# Substitutions in a minibinder against the putative esterase HI_1161

The target is the bacterial putative esterase HI_1161.

Target sequence: MLWKKTFTLENLNQLCSNSAVSHLGIEISAFGEDWIEATMPVDHRTMQPFGVLHGGVSVALAETIGSLAGSLCLEEGKTVVGLDINANHLRPVRSGKVTARATPINLGRNIQVWQIDIRTEENKLCCVSRLTLSVINL

Starting binder, 79 residues: QRRKEILAYFPNGKKGSIIAIYLDENGKVLEESAREAVRKLKAAGVSSAKVREFVEQADGLSDETRRAYLRVADELDRQ

Predicted structure:
């Protein structure tokens, strides 16, 4: 099994409270055995000035869910920090919400690599991202 | 019939289980979901002690969630 920590969606969203994550309306929304998802609204909190979902905010969503996924794969007493993230923005989004799904590419002892795909409510891919994380002890 | 789904993951070494508990509109645990949760926890080898420890230690759990998993832990102890 991928996950090594006990968690619920309530627990995870509480961890995100009073932060940039909650300020952007990001919510941890679902998980399975080898994936975890978060949603983010497309509205005044997340749009760039001309009414399209801000590409940089899409990256904040990707980093959020990918880093959370990376931490949940580690025993208590360990977590991750971001080393690098890239993204390709494939489709403008003007309303509704988007869903980011994190899946593992490689889970090494010291370095993890995650794929994050962000999709519209119509299930259209609007951003693809790769996140590299470093494992650290707490 | 169902009002709310409470979803959690409980690890056990290389095993683990995704546990769903369903509540009715009054916040009461649906009995069939409690029985299914117990069966999955047993199959994964997750003890009632681990469930109780989670309820005690986790931040952000609602009272409904705490009661739901304690109800499941009680059922685990009876079986």
């Amino acid at each position: 099994m991928l996950w090594k920590k006990t968690f619920t969606l309530e627990n995870l969203n509480q961890l995100c409270s009073n932060s940039a994550v909650s300020h952007l309306g990001i919510e941890i929304s679902a998980f399975g055995e080898d994936w975890i998802e978060a949603t983010m609204p497309v509205d005044h909190r997340t749009m760039q000035p001309f009414g399209v979902l801000h590409g940089g905010v899409s990256v904040a969503l990707a980093e959020t869910i990918g880093s959370l996924a990376g931490s949940l794969c580690l025993e208590e007493g360990k977590t991750v920090v971001g080393l690098d993230i890239n993204a390709n923005h494939l489709r403008p989004v003007r309303s509704g919400k988007v869903t980011a799904r994190a899946t593992p590419i490689n889970l090494g002892r010291n370095i993890q690599v995650w794929q994050i795909d962000i999709r519209t409510e119509e299930n259209k891919l609007c951003c693809v991202s790769r996140l590299t994380l470093s494992v650290i002890n707490l | 019939q169902r009002r709310k789904e409470i979803l959690a993951y409980f690890p056990n070494g290389k095993k683990g289980s995704i546990i769903a508990i369903y509540l009715d509109e009054n916040g009461k645990v649906l009995e069939e979901s409690a029985r299914e949760a117990v069966r999955k926890l047993k199959a994964a080898g997750v003890s009632s002690a681990k469930v109780r420890e989670f309820v005690e230690q986790a931040d952000g759990l609602s009272d409904e969630t705490r009661r739901a998993y304690l109800r499941v832990a009680d059922e685990l102890d009876r079986q």

All structures and outcomes described here are computed predictions, and none comes from an assay.

## 1. Binder position 62

The first mutant has phenylalanine in place of Ser62, a loop residue that hydrogen-bonds to the target's Glu10 through both backbone and side chain. The substitution is predicted to be very harmful, and the starting design remains the running best. No reliable binding arrangement emerges, probably because a bulky ring cannot replace a small hydroxyl beside the carboxylate.

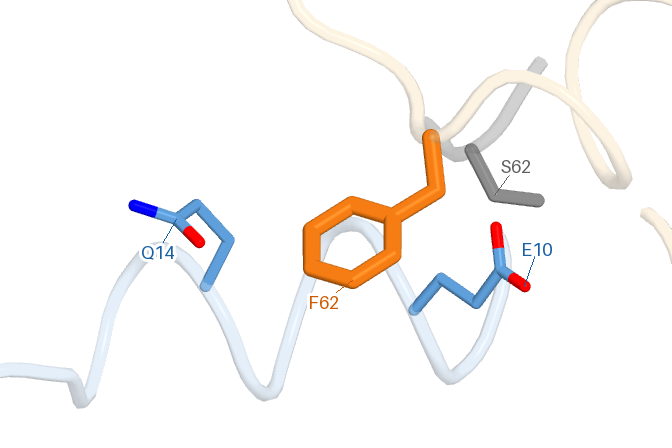
Phenylalanine in place of Ser62, overlaid on the earlier pose near target Glu10 and Gln14, with the old side chain gray, the new one orange and target residues blue. The close-ups each come from a single predicted structure, whose polar contacts are dashed; the text counts only contacts that most of the models share.

## 2. Binder position 61

Lysine goes in place of Leu61, a loop residue that only grazes target Thr8, Glu10 and Asn11. The predicted effect is negative, and leucine stays. Lysine brushes Glu10 and Asn11 without forming a salt bridge, and no longer reaches Thr8. These faint contacts explain little, though leucine may support the loop better.

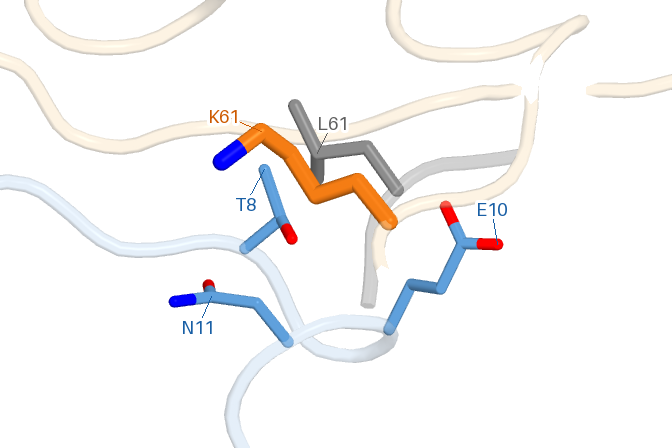
Lysine in place of Leu61, with target Thr8, Glu10 and Asn11.

## 3. Binder position 65

This mutant carries leucine in place of Thr65, which hydrogen-bonds to target Glu10 from the third helix. It is predicted to be very harmful and is dropped. The complex cannot be modelled with confidence. Leucine has no hydroxyl to offer, which suggests that Glu10 needs a polar partner here.

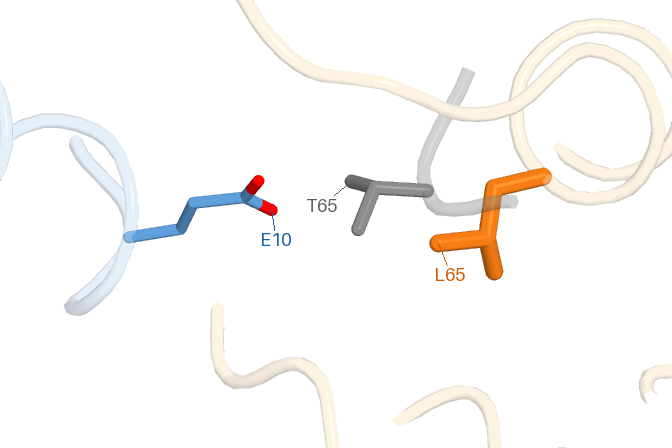
Leucine in place of Thr65, with target Glu10.

## 4. Binder position 62

Tyrosine in place of Ser62 alters the same loop residue that hydrogen-bonds to target Glu10. The predicted effect is negative, so serine is retained. As with phenylalanine, the binder's placement is uncertain. A hydroxyl alone appears insufficient when it sits at the far end of a large ring.

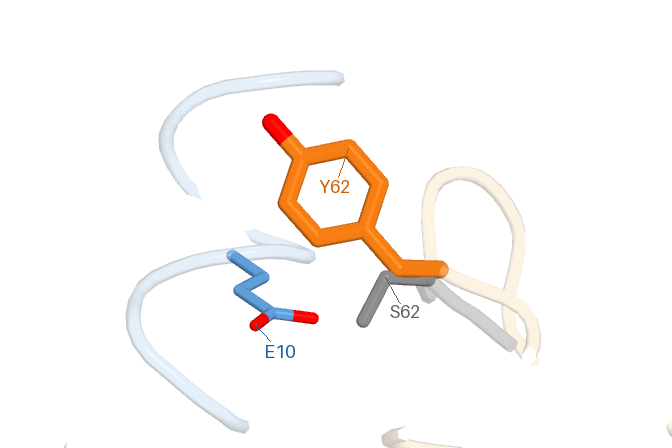
Tyrosine in place of Ser62, with target Glu10.

## 5. Binder position 59

Glycine is put in place of Asp59, whose backbone hydrogen-bonds to target Asn11. The substitution is predicted to be helpful, and this mutant becomes the running best. The backbone bond persists, so the contacts do not account for the gain. Removing the aspartate side chain may relieve crowding, or repulsion near the acidic Glu10 of the target.

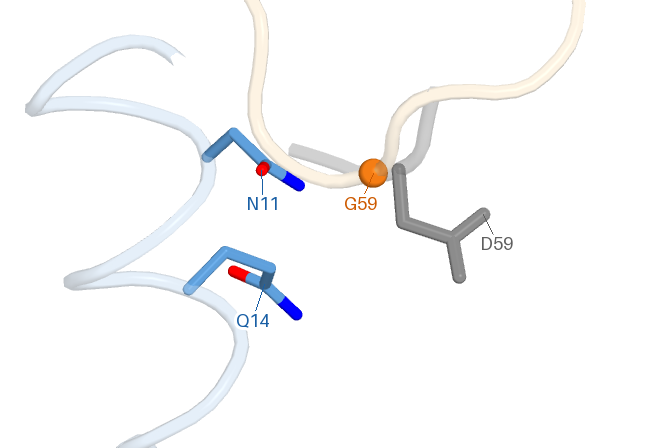
Glycine in place of Asp59, with target Asn11 and Gln14.

## 6. Binder positions 18 and 61

The mutant combines valine in place of Ile18 with valine in place of Leu61. In the running best, Ile18 lies on the second strand against target Phe31, Gly32 and Glu33, while Leu61 rests on target Thr8. The pair is predicted to be harmful and is not kept. Val18 retains the same partners, but Val61 only skims Thr8, Glu10 and Asn11, and binder Phe54 loses contact with target Phe7. Shorter side chains may loosen the packing, although either substitution could be responsible.

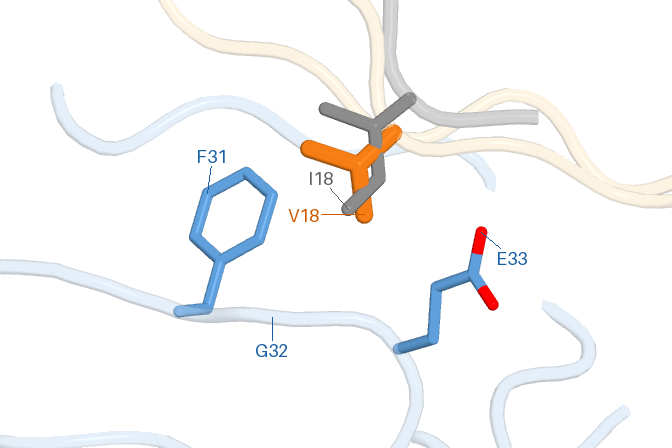
Valine in place of Ile18, with target Phe31, Gly32 and Glu33.

## 7. Binder positions 59 and 60

Glutamine in place of Gly59 accompanies arginine in place of Gly60. The backbone of Gly59 bonds to target Asn11, and Gly60 makes only faint contact with target Glu10 and Gln14. Together they have a negative predicted effect, and both glycines stay. Gln59 now leans on target Leu15 and Arg60 on Gln14, while binder Leu7 gains packing and a backbone hydrogen bond with target Leu9. The Asn11 bond is gone. Two long side chains may strain this loop more than the added contacts repay.

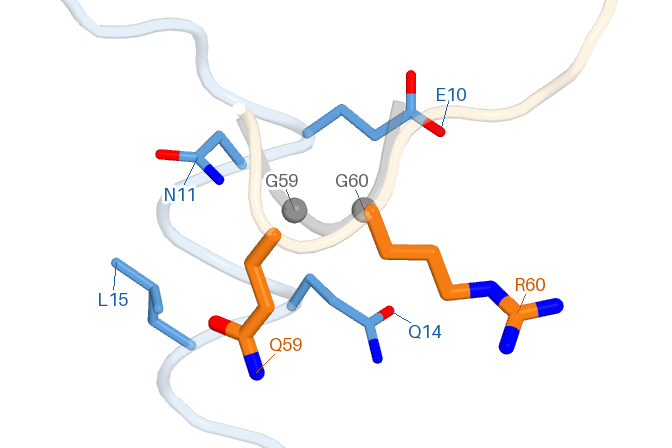
Glutamine and arginine in place of Gly59 and Gly60, with target Glu10, Asn11, Gln14 and Leu15.

## 8. Binder positions 15 and 54

This mutant has glutamine in place of Lys15, which just reaches target Met1, and leucine in place of Phe54, which sits on the second helix against target Thr6, Phe7 and Thr8. The combination is predicted to be very harmful, leaving the running best unchanged. Gln15 has no persistent target contact, and Leu54 keeps both threonines but loses Phe7. Loss of the aromatic surface is a plausible cause, but it cannot be separated from the change at position 15.

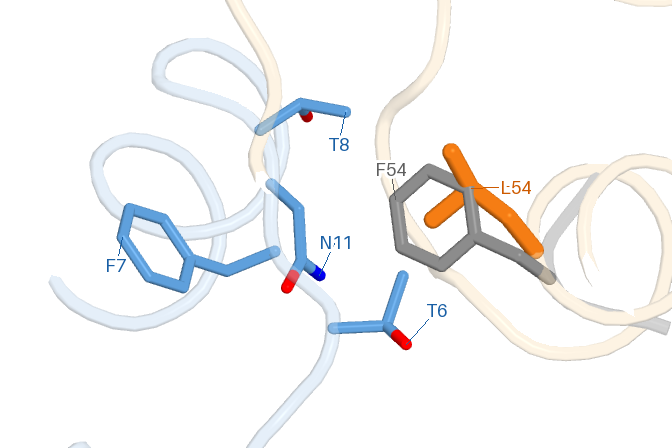
Leucine in place of Phe54, with target Thr6, Phe7, Thr8 and Asn11.

## 9. Binder position 62

Arginine is tested in place of Ser62, the loop's hydrogen-bonding partner for target Glu10. The predicted effect is strongly negative, and the mutant is set aside. Arginine does form a salt bridge with Glu10, but serine's hydrogen bonds disappear. Taken with the aromatic substitutions, this suggests that the site needs a short side chain that lets the backbone approach the carboxylate.

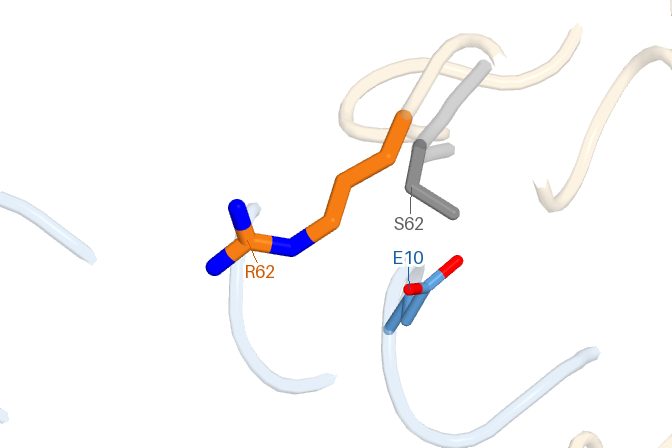
Arginine in place of Ser62, with target Glu10.

## 10. Binder position 18

Methionine in place of Ile18 changes the strand residue that covers target Phe31, Gly32 and Glu33. It is predicted to be very harmful, so isoleucine remains. Methionine keeps Phe31 and Gly32 but trades Glu33 for target Met1. Its flexible, unbranched chain probably fits this patch less snugly and supports the strand less well.

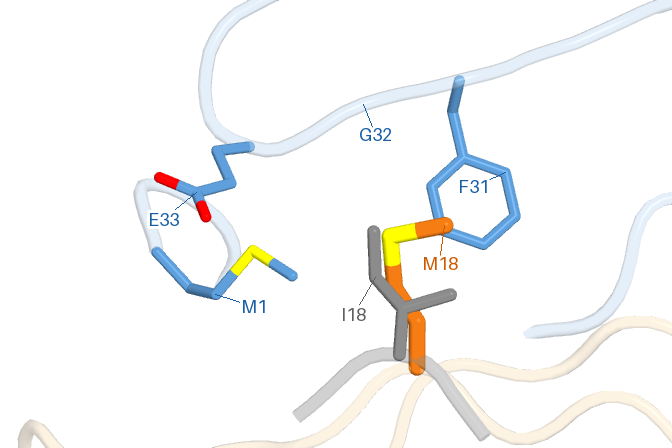
Methionine in place of Ile18, with target Met1, Phe31, Gly32 and Glu33.

## 11. Binder positions 65 and 69

The third helix receives serine in place of Thr65 and leucine in place of Tyr69. Thr65 hydrogen-bonds to target Glu10, whereas Tyr69 has no lasting contact with the target. The predicted effect is positive, and both substitutions enter the running best. Ser65 preserves the Glu10 bond, consistent with a need for a hydroxyl, and Leu69 also makes no stable target contact. Binder Leu7 gains packing and a backbone hydrogen bond with target Leu9. The binder may seat better, but neither substitution can be credited alone, and the same Leu9 contacts did not rescue mutant 7.

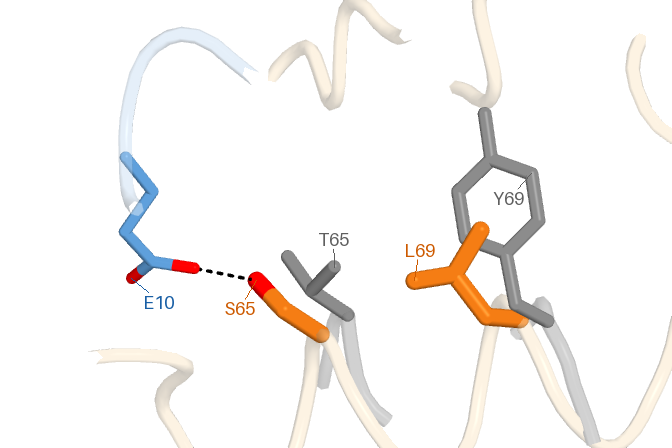
Serine in place of Thr65 and leucine in place of Tyr69, with target Glu10.

## 12. Binder position 17

Alanine goes in place of Ser17, a second-strand residue with no consistent target contact. This is predicted to be helpful, and the mutant becomes the running best. Alanine does not engage the target either, so contacts offer no explanation. The benefit may come from packing within the binder.

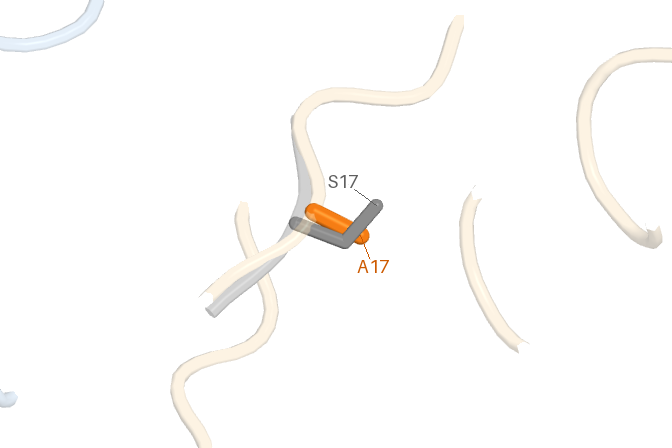
Alanine in place of Ser17, with no target residue close enough to be drawn.

## 13. Binder position 10

Tyrosine in place of Phe10 adds a hydroxyl to a first-strand ring that lies against target Thr6. The predicted effect is strongly negative, and phenylalanine is kept. Tyrosine still contacts Thr6, and binder Phe54 picks up target Asn11, but binder Lys14 loses its backbone hydrogen bond with target Met1. The polar group may be poorly accommodated, shifting the neighboring loop.

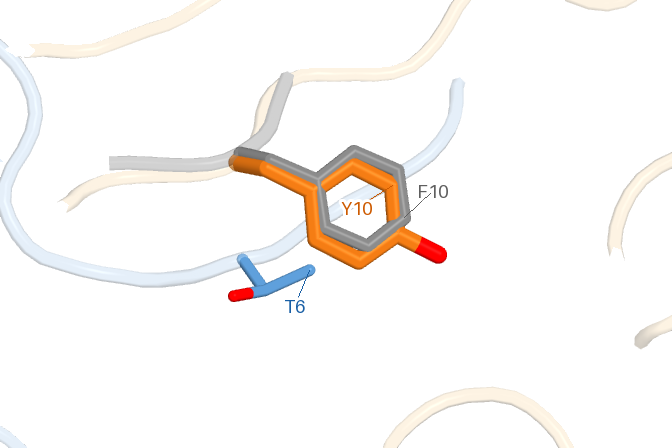
Tyrosine in place of Phe10, with target Thr6.

## 14. Binder position 54

The mutant has tryptophan in place of Phe54, the helix residue resting on target Thr6, Phe7 and Thr8. The substitution is predicted to be harmless but brings no clear gain, so the running best stands. Tryptophan keeps these partners and extends to target Asn11. The site appears to accept a larger aromatic ring without rewarding the extra area.

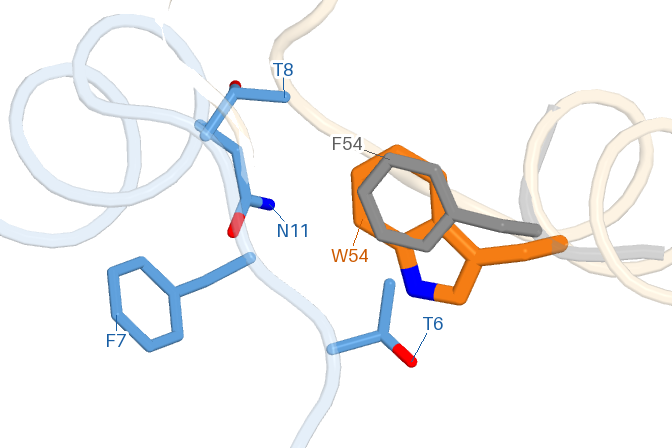
Tryptophan in place of Phe54, with target Thr6, Phe7, Thr8 and Asn11.

## 15. Binder positions 10 and 61

Glutamine in place of Phe10 is paired with isoleucine in place of Leu61. The original residues lie against target Thr6 and Thr8, respectively. This mutant is predicted to be very harmful and is discarded. The binder adopts a different pose, in which Gln10 contacts target Phe31 and hydrogen-bonds to its backbone, while Ile61 has no sustained target contact. Losing nonpolar support along the threonines may release the original arrangement, although the share of each substitution is unknown.

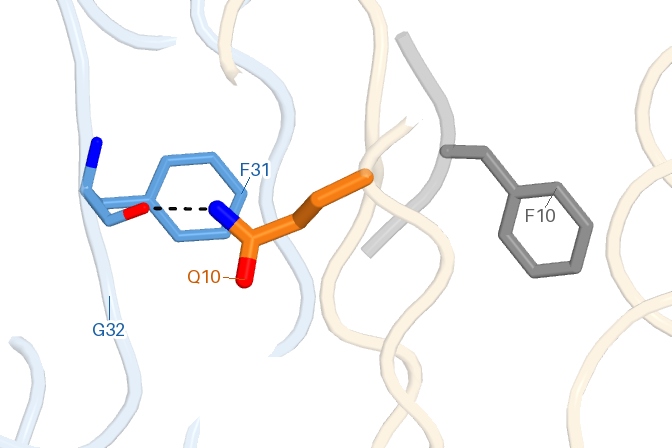
Glutamine in place of Phe10, with the old binder overlaid on the new pose near target Phe31 and Gly32.

## 16. Binder position 54

Arginine in place of Phe54 puts a charged chain where a ring covers target Thr6, Phe7 and Thr8. Its predicted effect is negative, and Phe54 stays. Arginine contacts and hydrogen-bonds to Thr6 but gives up Phe7 and Thr8, while binder Leu61 gains contact with target Asn11. Given the tolerance for tryptophan, broad aromatic packing seems more valuable here than a new polar bond.

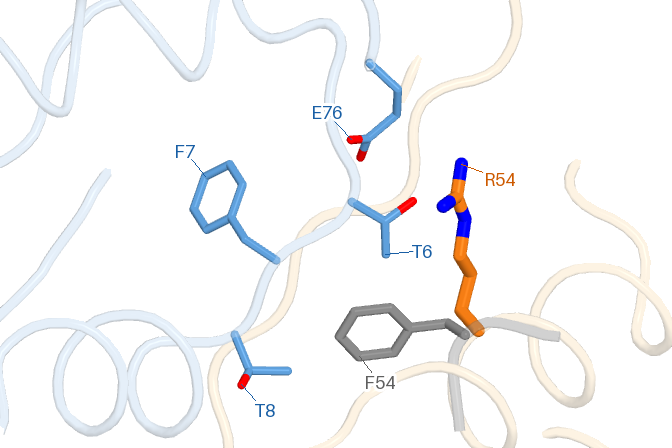
Arginine in place of Phe54, with target Thr6, Phe7, Thr8 and Glu76.

## 17. Binder position 59

Alanine is introduced in place of Gly59, whose backbone hydrogen-bonds to target Asn11. The change is predicted to be harmless, with no real advantage, and glycine is retained. Alanine only brushes Asn11, so that bond appears dispensable. The earlier gain at this position probably reflects removal of aspartate more than a specific need for glycine.

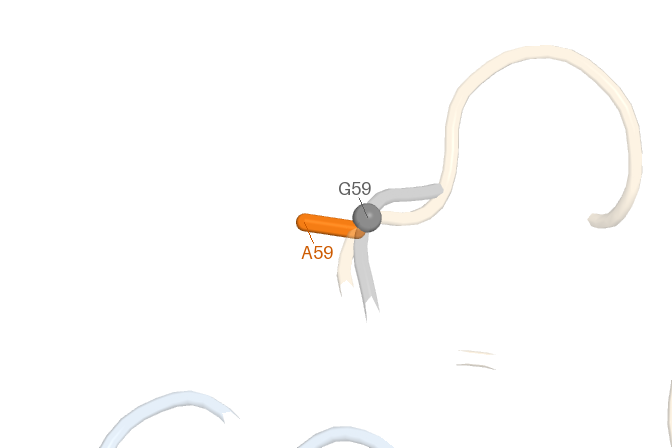
Alanine in place of Gly59, with no target residue close enough to be drawn.

## 18. Binder position 8

This mutant has asparagine in place of Ala8, which sits on the first strand against target Thr8. It is predicted to be very harmful and is not carried forward. No dependable pose is obtained. Ala8 lies between binder Leu7 and Tyr9, both of which pair with the target's backbone, so a larger polar group may disrupt that close approach.

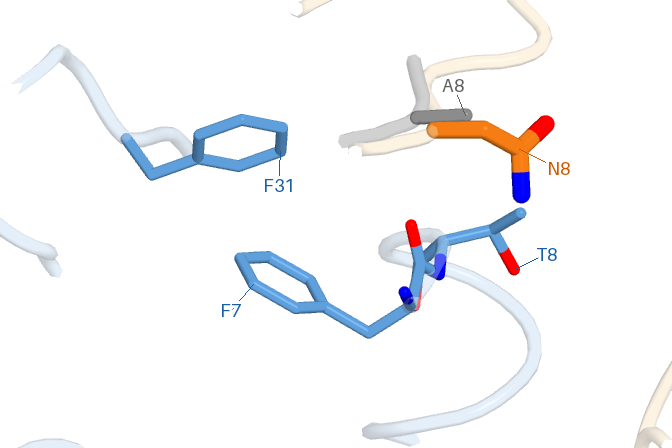
Asparagine in place of Ala8, overlaid on the earlier pose near target Phe7, Thr8 and Phe31.

## Final design and target preferences

The best design overall is mutant 12, which differs from the start by Ala17, Gly59, Ser65 and Leu69. It is predicted to be a large improvement, and its interface is modelled with confidence.

Final sequence: QRRKEILAYFPNGKKGAIIAIYLDENGKVLEESAREAVRKLKAAGVSSAKVREFVEQAGGLSDESRRALLRVADELDRQ

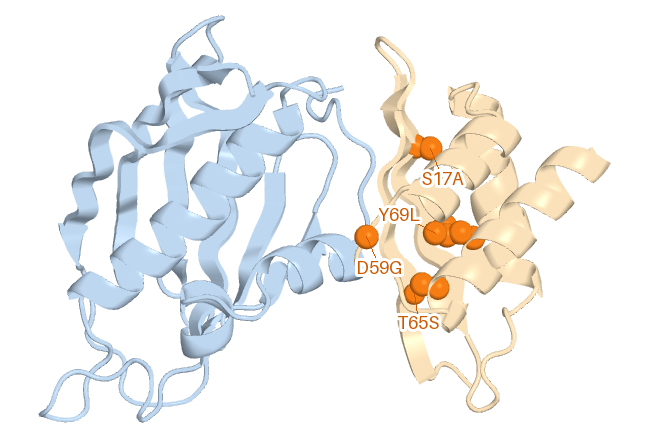
The final complex, with the target pale blue, the binder pale orange and side chains that differ from the start as orange spheres.

The predictions favor a binder strand laid along the target's N-terminal segment. Binder Leu7 and Tyr9 pair with the backbones of target Leu9 and Phe7, and both contact target Phe31. Tyr9 also reaches target Met1 and Trp3, binder Pro11 covers target Lys4 to Thr6, and binder Lys14 bonds to the Met1 backbone. Around this strand, the favored binder side chains are closely fitting and nonpolar: alanine at 8, phenylalanine at 10, isoleucine at 18, leucine at 61, and phenylalanine or tryptophan at 54.

Target Glu10 is the main polar anchor. It forms a salt bridge with binder Lys4 and is best served by small hydroxyl side chains at binder positions 62 and 65. Nearby, position 59 favors glycine or alanine over aspartate.

The predictions disfavor bulk at 62, leucine at 65, methionine at 18, lysine at 61, and added polarity at 8, 10 or 54. A new salt bridge or hydrogen bond is not expected to help when it displaces a close fit.